The target is large ribosomal subunit protein uL23 from the PVC group: MKKDPYKVIENIVLTEKVVRMSERENKYVFRVHPRANKHDIKRAVEEIFGVTVLAVNTMRRKGKPKRERMINYGRTAAWKRAIVTLKEGEKIEIA

The starting antibody Fv (each chain numbered sequentially, with H: for heavy, L: for light and no prefix for target residues): VH: EVKLEESGGGLVQPGGSMKLSCVASGFDSGISAINWVRQSPEKGLDWVAEIIFSEDIEVTHYAESVKGRFTISRDDSKNSVYLQMNNLRPEDTGIYYCTPHPSYFEYWGQGTLVTVSA VL: DVVMTQTPLSLPVSLGDQASISCRSSQSLVYSDGYTYLHWFLQKPGQSPKLLIYKVSNRASGVPERFSGSGSGTDFTLKISRVEAEDLGVYFCSQRYRNSWTFGGGTKLEIK

Co-folded model of the target and the binder:
Amino acid sequence: MKKDPYKVIENIVLTEKVVRMSERENKYVFRVHPRANKHDIKRAVEEIFGVTVLAVNTMRRKGKPKRERMINYGRTAAWKRAIVTLKEGEKIEIA
Amino acid sequence: EVKLEESGGGLVQPGGSMKLSCVASGFDSGISAINWVRQSPEKGLDWVAEIIFSEDIEVTHYAESVKGRFTISRDDSKNSVYLQMNNLRPEDTGIYYCTPHPSYFEYWGQGTLVTVSA
Amino acid sequence: DVVMTQTPLSLPVSLGDQASISCRSSQSLVYSDGYTYLHWFLQKPGQSPKLLIYKVSNRASGVPERFSGSGSGTDFTLKISRVEAEDLGVYFCSQRYRNSWTFGGGTKLEIK
């Protein structure tokens, strides 16, 4: 798997629950490459955003079912979610 | 294939303002970055600013020498990144390049000349 | 900030010579991820800089095998085994870690 930070971090997750975690616990949730390990993710977040990562927790997410007229045509690609905890006083300002 | 083209340079008096543009295309989906780097005979290559972006992310960083005077921004609809330069000083003179994120330094634009002179 | 110091500032050579350019950083470039983000660029006359070597020793696409990079810690070297006319120009080293991107002062490779 390539170790390019910009290929490890695919995007941020911005659900209501995630926004609360960012505001209260300095935790951020990212969609990451399925084969990225915790070290890859820590390095990528630190390199891209210029922050200090204290912890990374990951979970694998299977893709969503694809549907048309209530017929299941398989699933979207699998992905991995990473919850990243930053050093106190540091944050990622999301637009 | 990533393509970058700078424009907007020219002659400006000290204290003046100028806006540079970088038209950038060919980025993969996901997170991308554009940097401005300038070059002068006296200072060599000097990093200026970075914008990191995706559909949901926009994060900016600035060299200390330009904080408060320069603003980097993006217009996704035009595939463009801008550098708004205010309160220009003679030491800001140089050729300004835009370039993608550091992992892919091979894609530099051709540069646009900014001259700050009385 | 990480200061990058290049020597020599000017390197006159004859075609076919071996050339060696040094880059020294003000602090170690060994980071916890095990990578060293030391890169080399060539700027030919009238052109923008072009990546030559990334992460110390990896040649960019299309770069001839006569170019090699080496080093660790604070001391890094770019070598050209047989200089050709197309190699003339100014060579820069740089380092990039997080939001710190700094460049050496350059080494001009020119004909004697």

All structures and binding outcomes here come from computation, and none has been measured.

Problem: H:S103 hydrogen-bonds to D4, and L:Y35 rests against K3 and R43. What does H:S103G/L:Y35H do?

Solution: The modelled interaction is about unchanged, so the starting design remains the parent, the best so far on which each variant is built. Neither new residue holds a steady contact. New contacts from H:I31 to E10 and L:S32 to E46 may compensate.

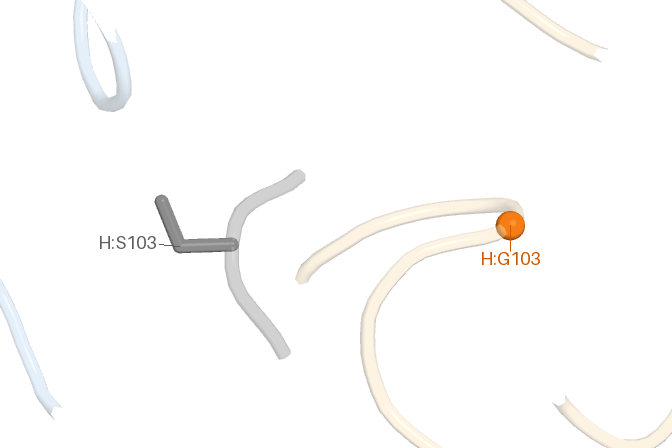
H:S103G, with the old binder laid onto the new pose and no target residue near enough to draw; close-ups show old side chains gray, new ones orange and target residues blue. Dashes in these pictures mark polar contacts in a single prediction; the text counts only contacts that most of the models share.

Problem: H:G30, in CDR-H1, only grazes E10. What happens with H:G30S?

Solution: The modelled interaction gets stronger, and this variant becomes the parent. Serine sits against E10, and probably also steadies the loop by replacing a flexible glycine.

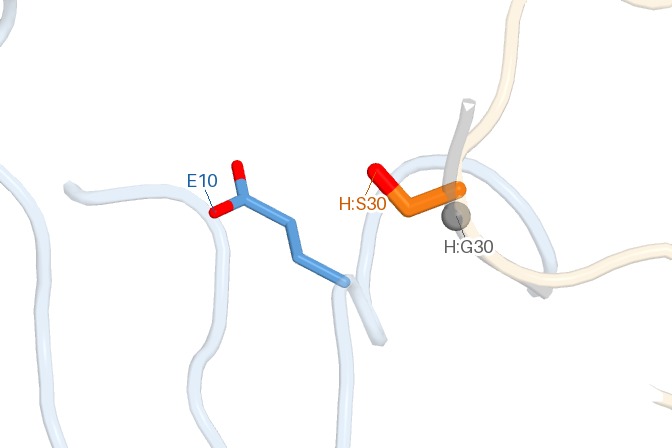
H:G30S beside E10.

Problem: H:D28 forms a salt bridge with K7, H:D56 hydrogen-bonds to N11 and touches L14, and H:H101 meets Y6. How does H:D28Q/H:D56H/H:H101I fare?

Solution: It is expected to be a weaker binder. H:I101 still meets Y6 and H:H56 touches I12 and L14, but the salt bridge and hydrogen bond disappear, plausibly accounting for the loss.

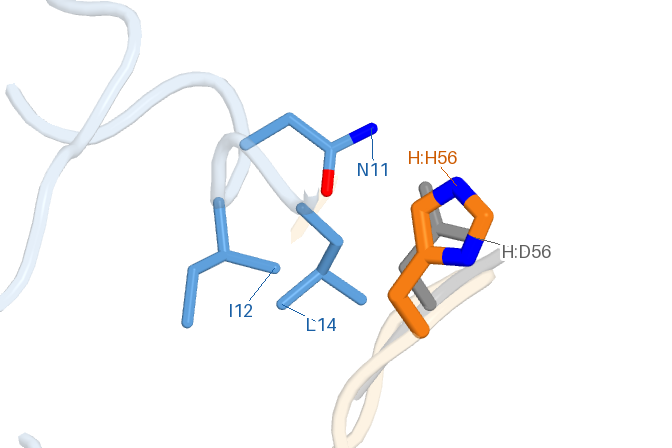
H:D56H with N11, I12 and L14.

Problem: H:S29 brushes Y6 and K7, H:Y104 brushes K7, and L:Y35 lies against R43. What about H:S29T/H:Y104F/L:Y35K?

Solution: The modelled interaction gets much weaker, and no reliable pose emerges. Lysine might repel R43, but the three effects cannot be separated.

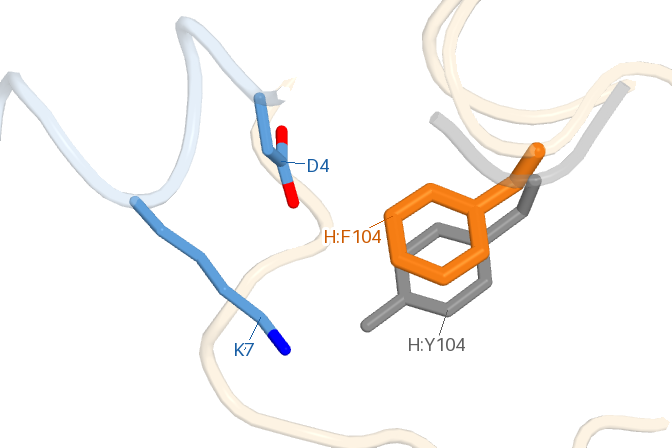
H:Y104F laid onto the parent's pose, with D4 and K7.

Problem: H:D28 pairs with K7, H:I31 contacts Y6 and I9, and H:V59 contacts F49. What follows from H:D28E/H:I31V/H:V59R?

Solution: A far weaker binder is expected, with no trustworthy placement on the target. A charged arginine beside hydrophobic F49 is one suspect.

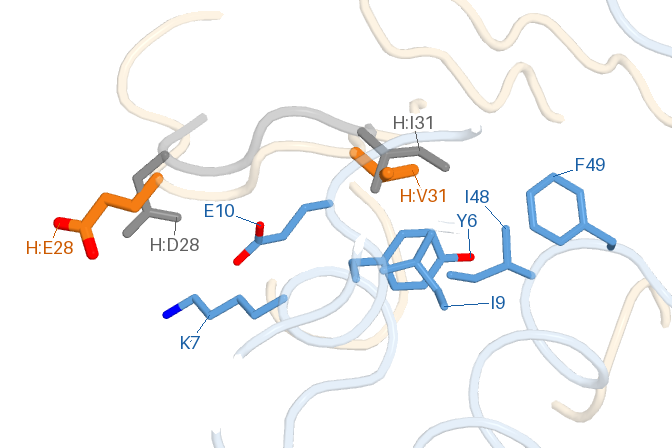
H:I31V and H:D28E with Y6, K7, I9 and E10.

Problem: H:I57, in CDR-H2, touches I12 and F49, while L:Y35, in CDR-L1, touches R43. What does H:I57V/L:Y35F change?

Solution: This variant is expected to be a stronger binder, and both substitutions carry forward. H:V57 contacts I12 and L14, L:F35 keeps R43, and H:V59 now reaches I92 and I94. The smaller valine may let CDR-H2 settle onto this hydrophobic patch, though neither substitution is tested alone.

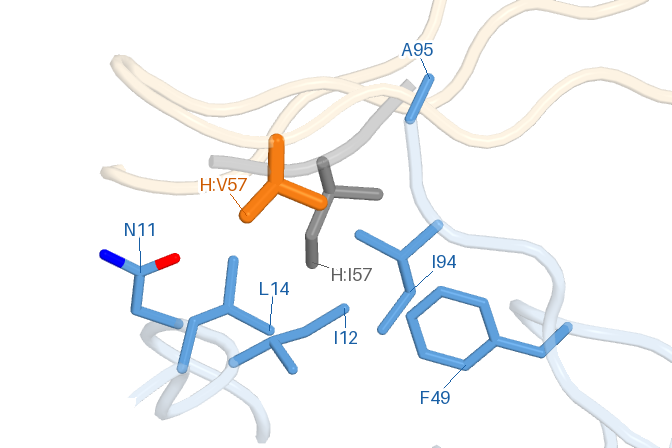
H:I57V with I12, L14, F49 and I94.

Problem: H:S103, in CDR-H3, hydrogen-bonds to D4. How does H:S103R compare?

Solution: The modelled interaction gets weaker. Arginine bonds to the K3 backbone and touches D4 and P5, while H:Y104 gains a hydrogen bond to D4. These contacts do not explain the decline; positive charge near K2 and K3 might.

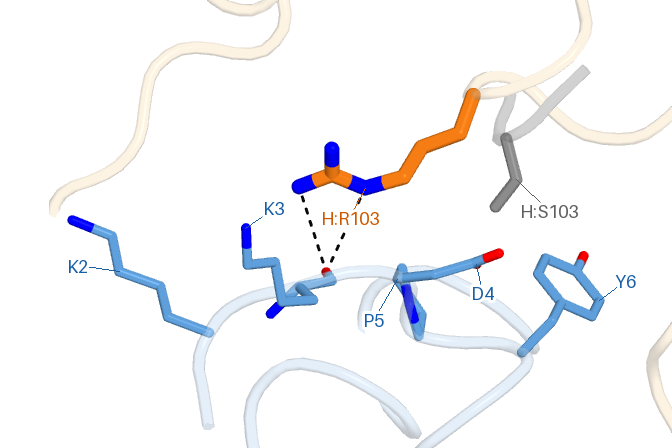
H:S103R with K2, K3, D4, P5 and Y6.

Problem: H:I31 lies against Y6, I9 and E10, H:S103 bonds to D4, and L:Y37 touches E47. What comes of H:I31P/H:S103T/L:Y37A?

Solution: The variant is expected to be a much weaker binder. The pose shifts, none of the new residues keeps a steady contact, and H:V59 loses I92 and I94. Proline may distort CDR-H1, while alanine leaves no ring to meet E47.

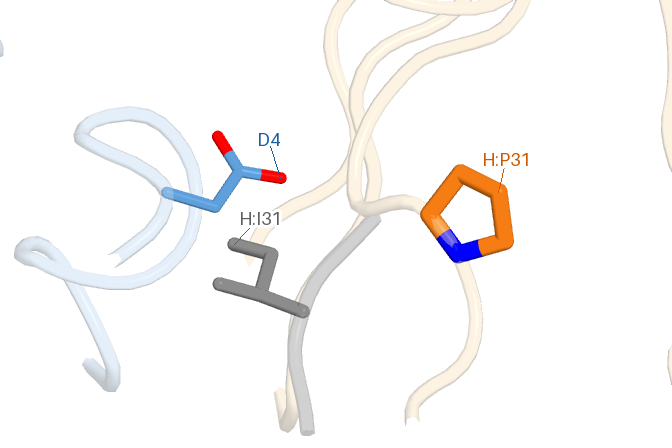
H:I31P with D4, the old binder laid onto the new pose.

Problem: H:V57 contacts I12 and L14, and H:H101 contacts Y6. Where does H:V57I/H:H101G lead?

Solution: The modelled interaction becomes far weaker, leaving the pose uncertain. Earlier parents accommodate H:I57, so suspicion falls on glycine, which could loosen CDR-H3.

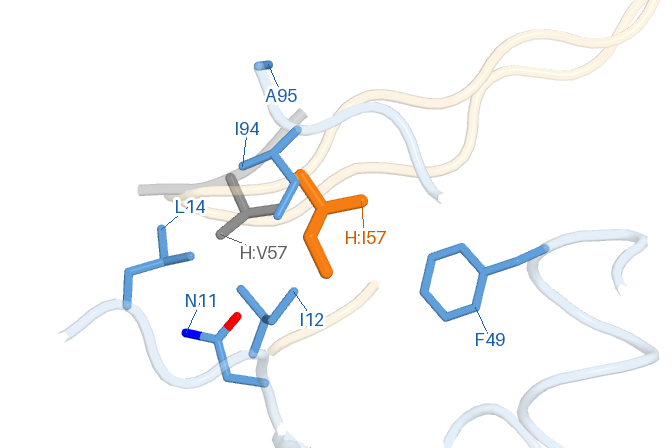
H:V57I with I12, L14, F49 and I94.

Problem: H:I52 sits against I48 and F49, while L:Y97 has no lasting target contact. What does H:I52D/L:Y97V do?

Solution: A much weaker binder is expected, and no dependable pose is found. Burying aspartate against hydrophobic residues is probably costly, although L:Y97V may contribute.

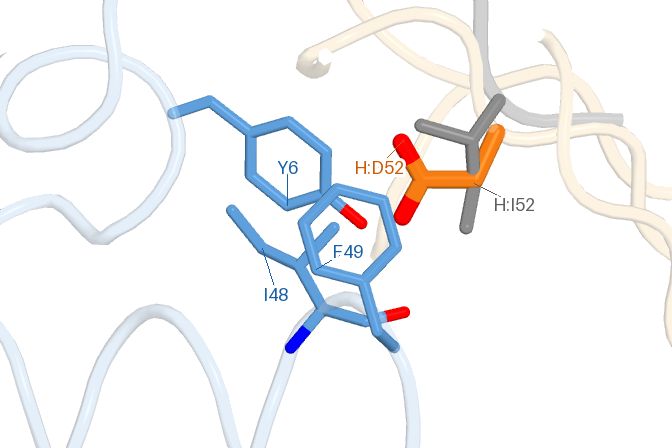
H:I52D laid onto the parent's pose, with Y6, I48 and F49.

Problem: What if that same contact with I48 and F49 is given to leucine, through H:I52L alone?

Solution: The modelled interaction gets much weaker. Leucine touches both residues and Y6 too, so the contacts offer no explanation. Isoleucine's branching near the backbone may fit better here.

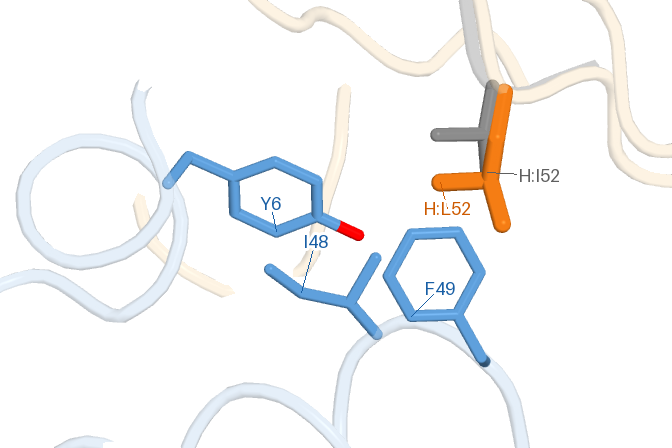
H:I52L with Y6, I48 and F49.

Problem: H:A33 touches Y6, and L:Y37 touches E47. How do the larger side chains of H:A33F/L:Y37W fare?

Solution: This variant is expected to be a weaker binder. Both keep their partners, with phenylalanine adding I48 and tryptophan adding P5. However, H:D28 loses its K7 salt bridge and H:I52 loses I48, suggesting that the bulk displaces useful contacts.

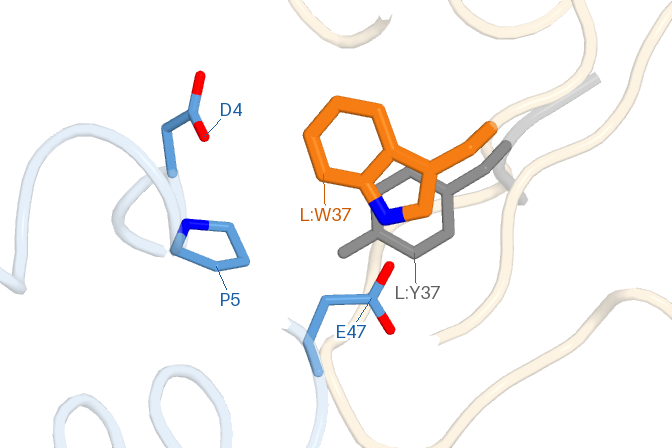
L:Y37W with D4, P5 and E47, the old binder laid onto the new pose.

Problem: H:V59 nestles against F49, I92 and I94, and H:S103 bonds to D4. What happens with H:V59S/H:S103K?

Solution: The modelled interaction gets far weaker, with no convincing pose. Serine probably sacrifices hydrophobic packing, and lysine may share arginine's difficulty at H:103.

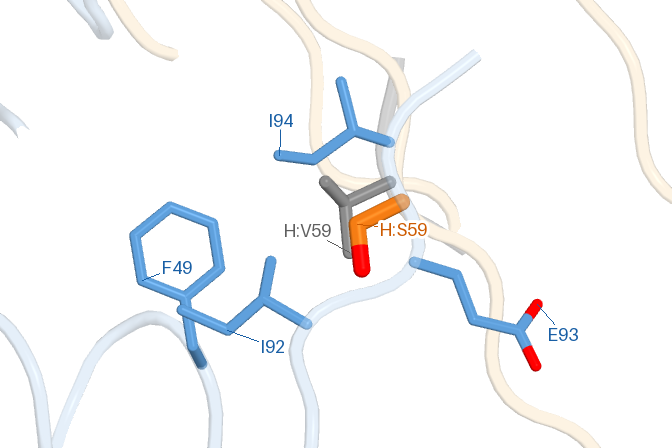
H:V59S with F49, I92, E93 and I94.

Problem: H:I31 contacts Y6, I9 and E10, and H:A33 also meets Y6. What about H:I31Y/H:A33M?

Solution: It is expected to be a far weaker binder and cannot be placed reliably. Two larger side chains may overcrowd the space around Y6.

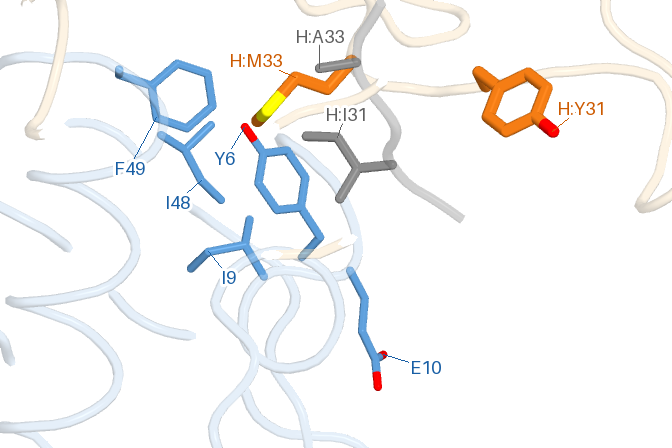
H:I31Y/H:A33M laid onto the parent's pose, with Y6, I9, E10, I48 and F49.

Problem: H:E55 has no stable contact, H:E58 shares a backbone hydrogen bond with A95, and H:H101 rests on Y6. What does H:E55K/H:E58S/H:H101S bring?

Solution: The modelled interaction gets stronger, and all three substitutions enter the parent. H:K55 only grazes N11, H:S58 keeps the backbone bond, and H:S101 just brushes Y6. The contacts do not explain the gain. Removing two negative charges might ease repulsion from acidic target residues such as E10 and E93.

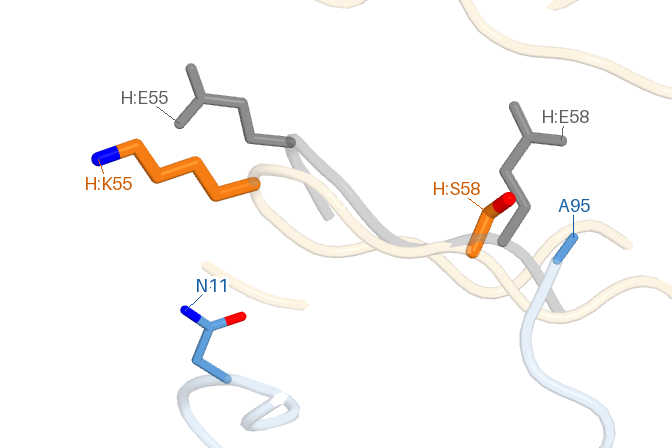
H:E58S and H:E55K with N11 and A95.

Problem: H:K55 skims N11, and H:V59 contacts F49, I92 and I94. How does H:K55Y/H:V59L compare?

Solution: A much weaker binder is expected, with its pose unresolved. Leucine may be too long for the valine's site, though the tyrosine could also be responsible.

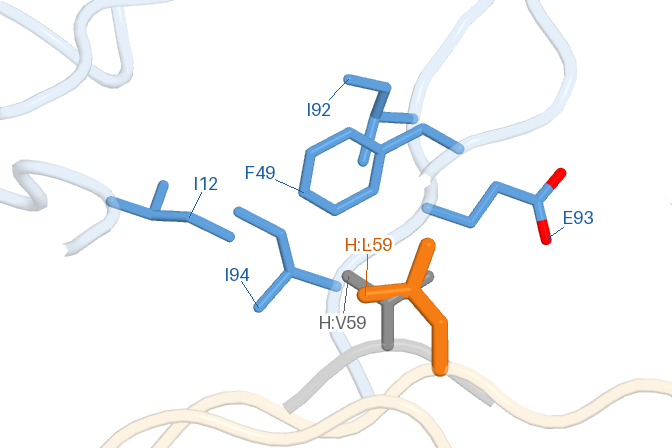
H:V59L with I12, F49, I92 and I94.

Problem: H:Y104 hydrogen-bonds to E47, L:F35 now lacks a steady contact, and L:R98 bonds to the G50 backbone and pairs with E90. What results from H:Y104S/L:F35K/L:R98Y?

Solution: The modelled interaction gets weaker. L:Y98 touches G50, V51 and E90 and bonds to T52, but cannot form the salt bridge. H:S104 loses E47, and L:K35 sits near the like-charged K2. Together these costs may outweigh a new salt bridge between L:K55 and E47.

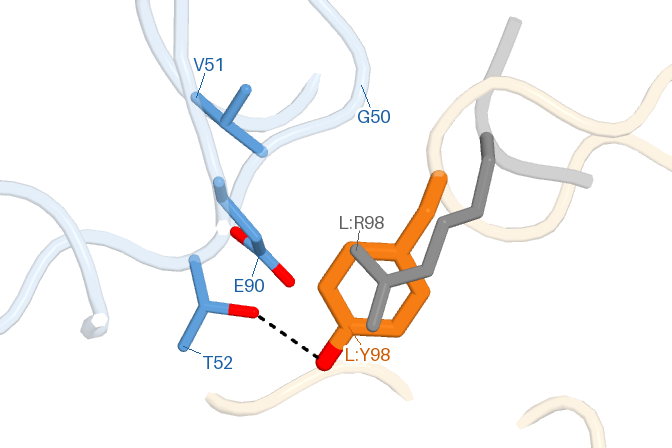
L:R98Y with G50, V51, T52 and E90.

The best design overall carries H:G30S/H:E55K/H:I57V/H:E58S/H:H101S/L:Y35F. It is expected to be a far stronger binder than the start, with moderate confidence in its predicted interface.

Its sequence is: VH: EVKLEESGGGLVQPGGSMKLSCVASGFDSSISAINWVRQSPEKGLDWVAEIIFSKDVSVTHYAESVKGRFTISRDDSKNSVYLQMNNLRPEDTGIYYCTPSPSYFEYWGQGTLVTVSA VL: DVVMTQTPLSLPVSLGDQASISCRSSQSLVYSDGFTYLHWFLQKPGQSPKLLIYKVSNRASGVPERFSGSGSGTDFTLKISRVEAEDLGVYFCSQRYRNSWTFGGGTKLEIK

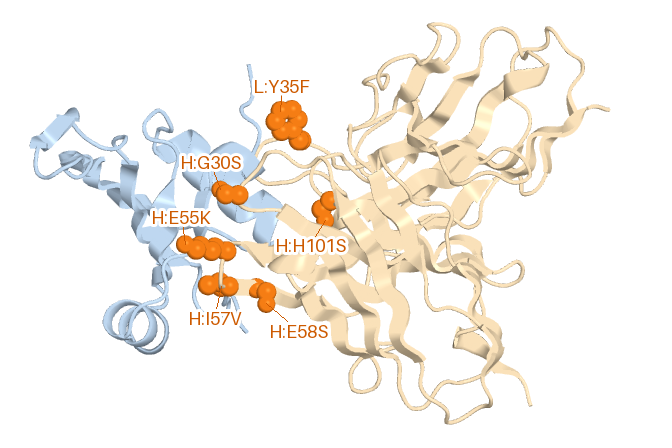
The final complex, with the target pale blue, the binder pale orange and side chains that differ from the start as orange spheres.

For this target, the predictions favor closely fitting hydrophobic side chains in CDR-H2: isoleucine at H:52 against I48 and F49, valine at H:57 against I12, L14 and I94, and valine at H:59 against F49, I92 and I94. In CDR-H1, they favor H:I31 and a small H:A33 around Y6, with H:S30 beside E10.

Polar contacts surround this core. H:D28 pairs with K7 and L:R98 with E90, while H:Y104 and L:Y37 hydrogen-bond to E47, H:S54 to N11, and the H:S58 backbone to A95.

The clearest things to avoid are leucine at H:52 and arginine at H:103, each tested alone. Combined substitutions also argue, less directly, against charge in the hydrophobic patch, extra bulk around Y6, proline at H:31, glycine at H:101 and losing either salt bridge. The predictions favor a good fit over simply adding contacts.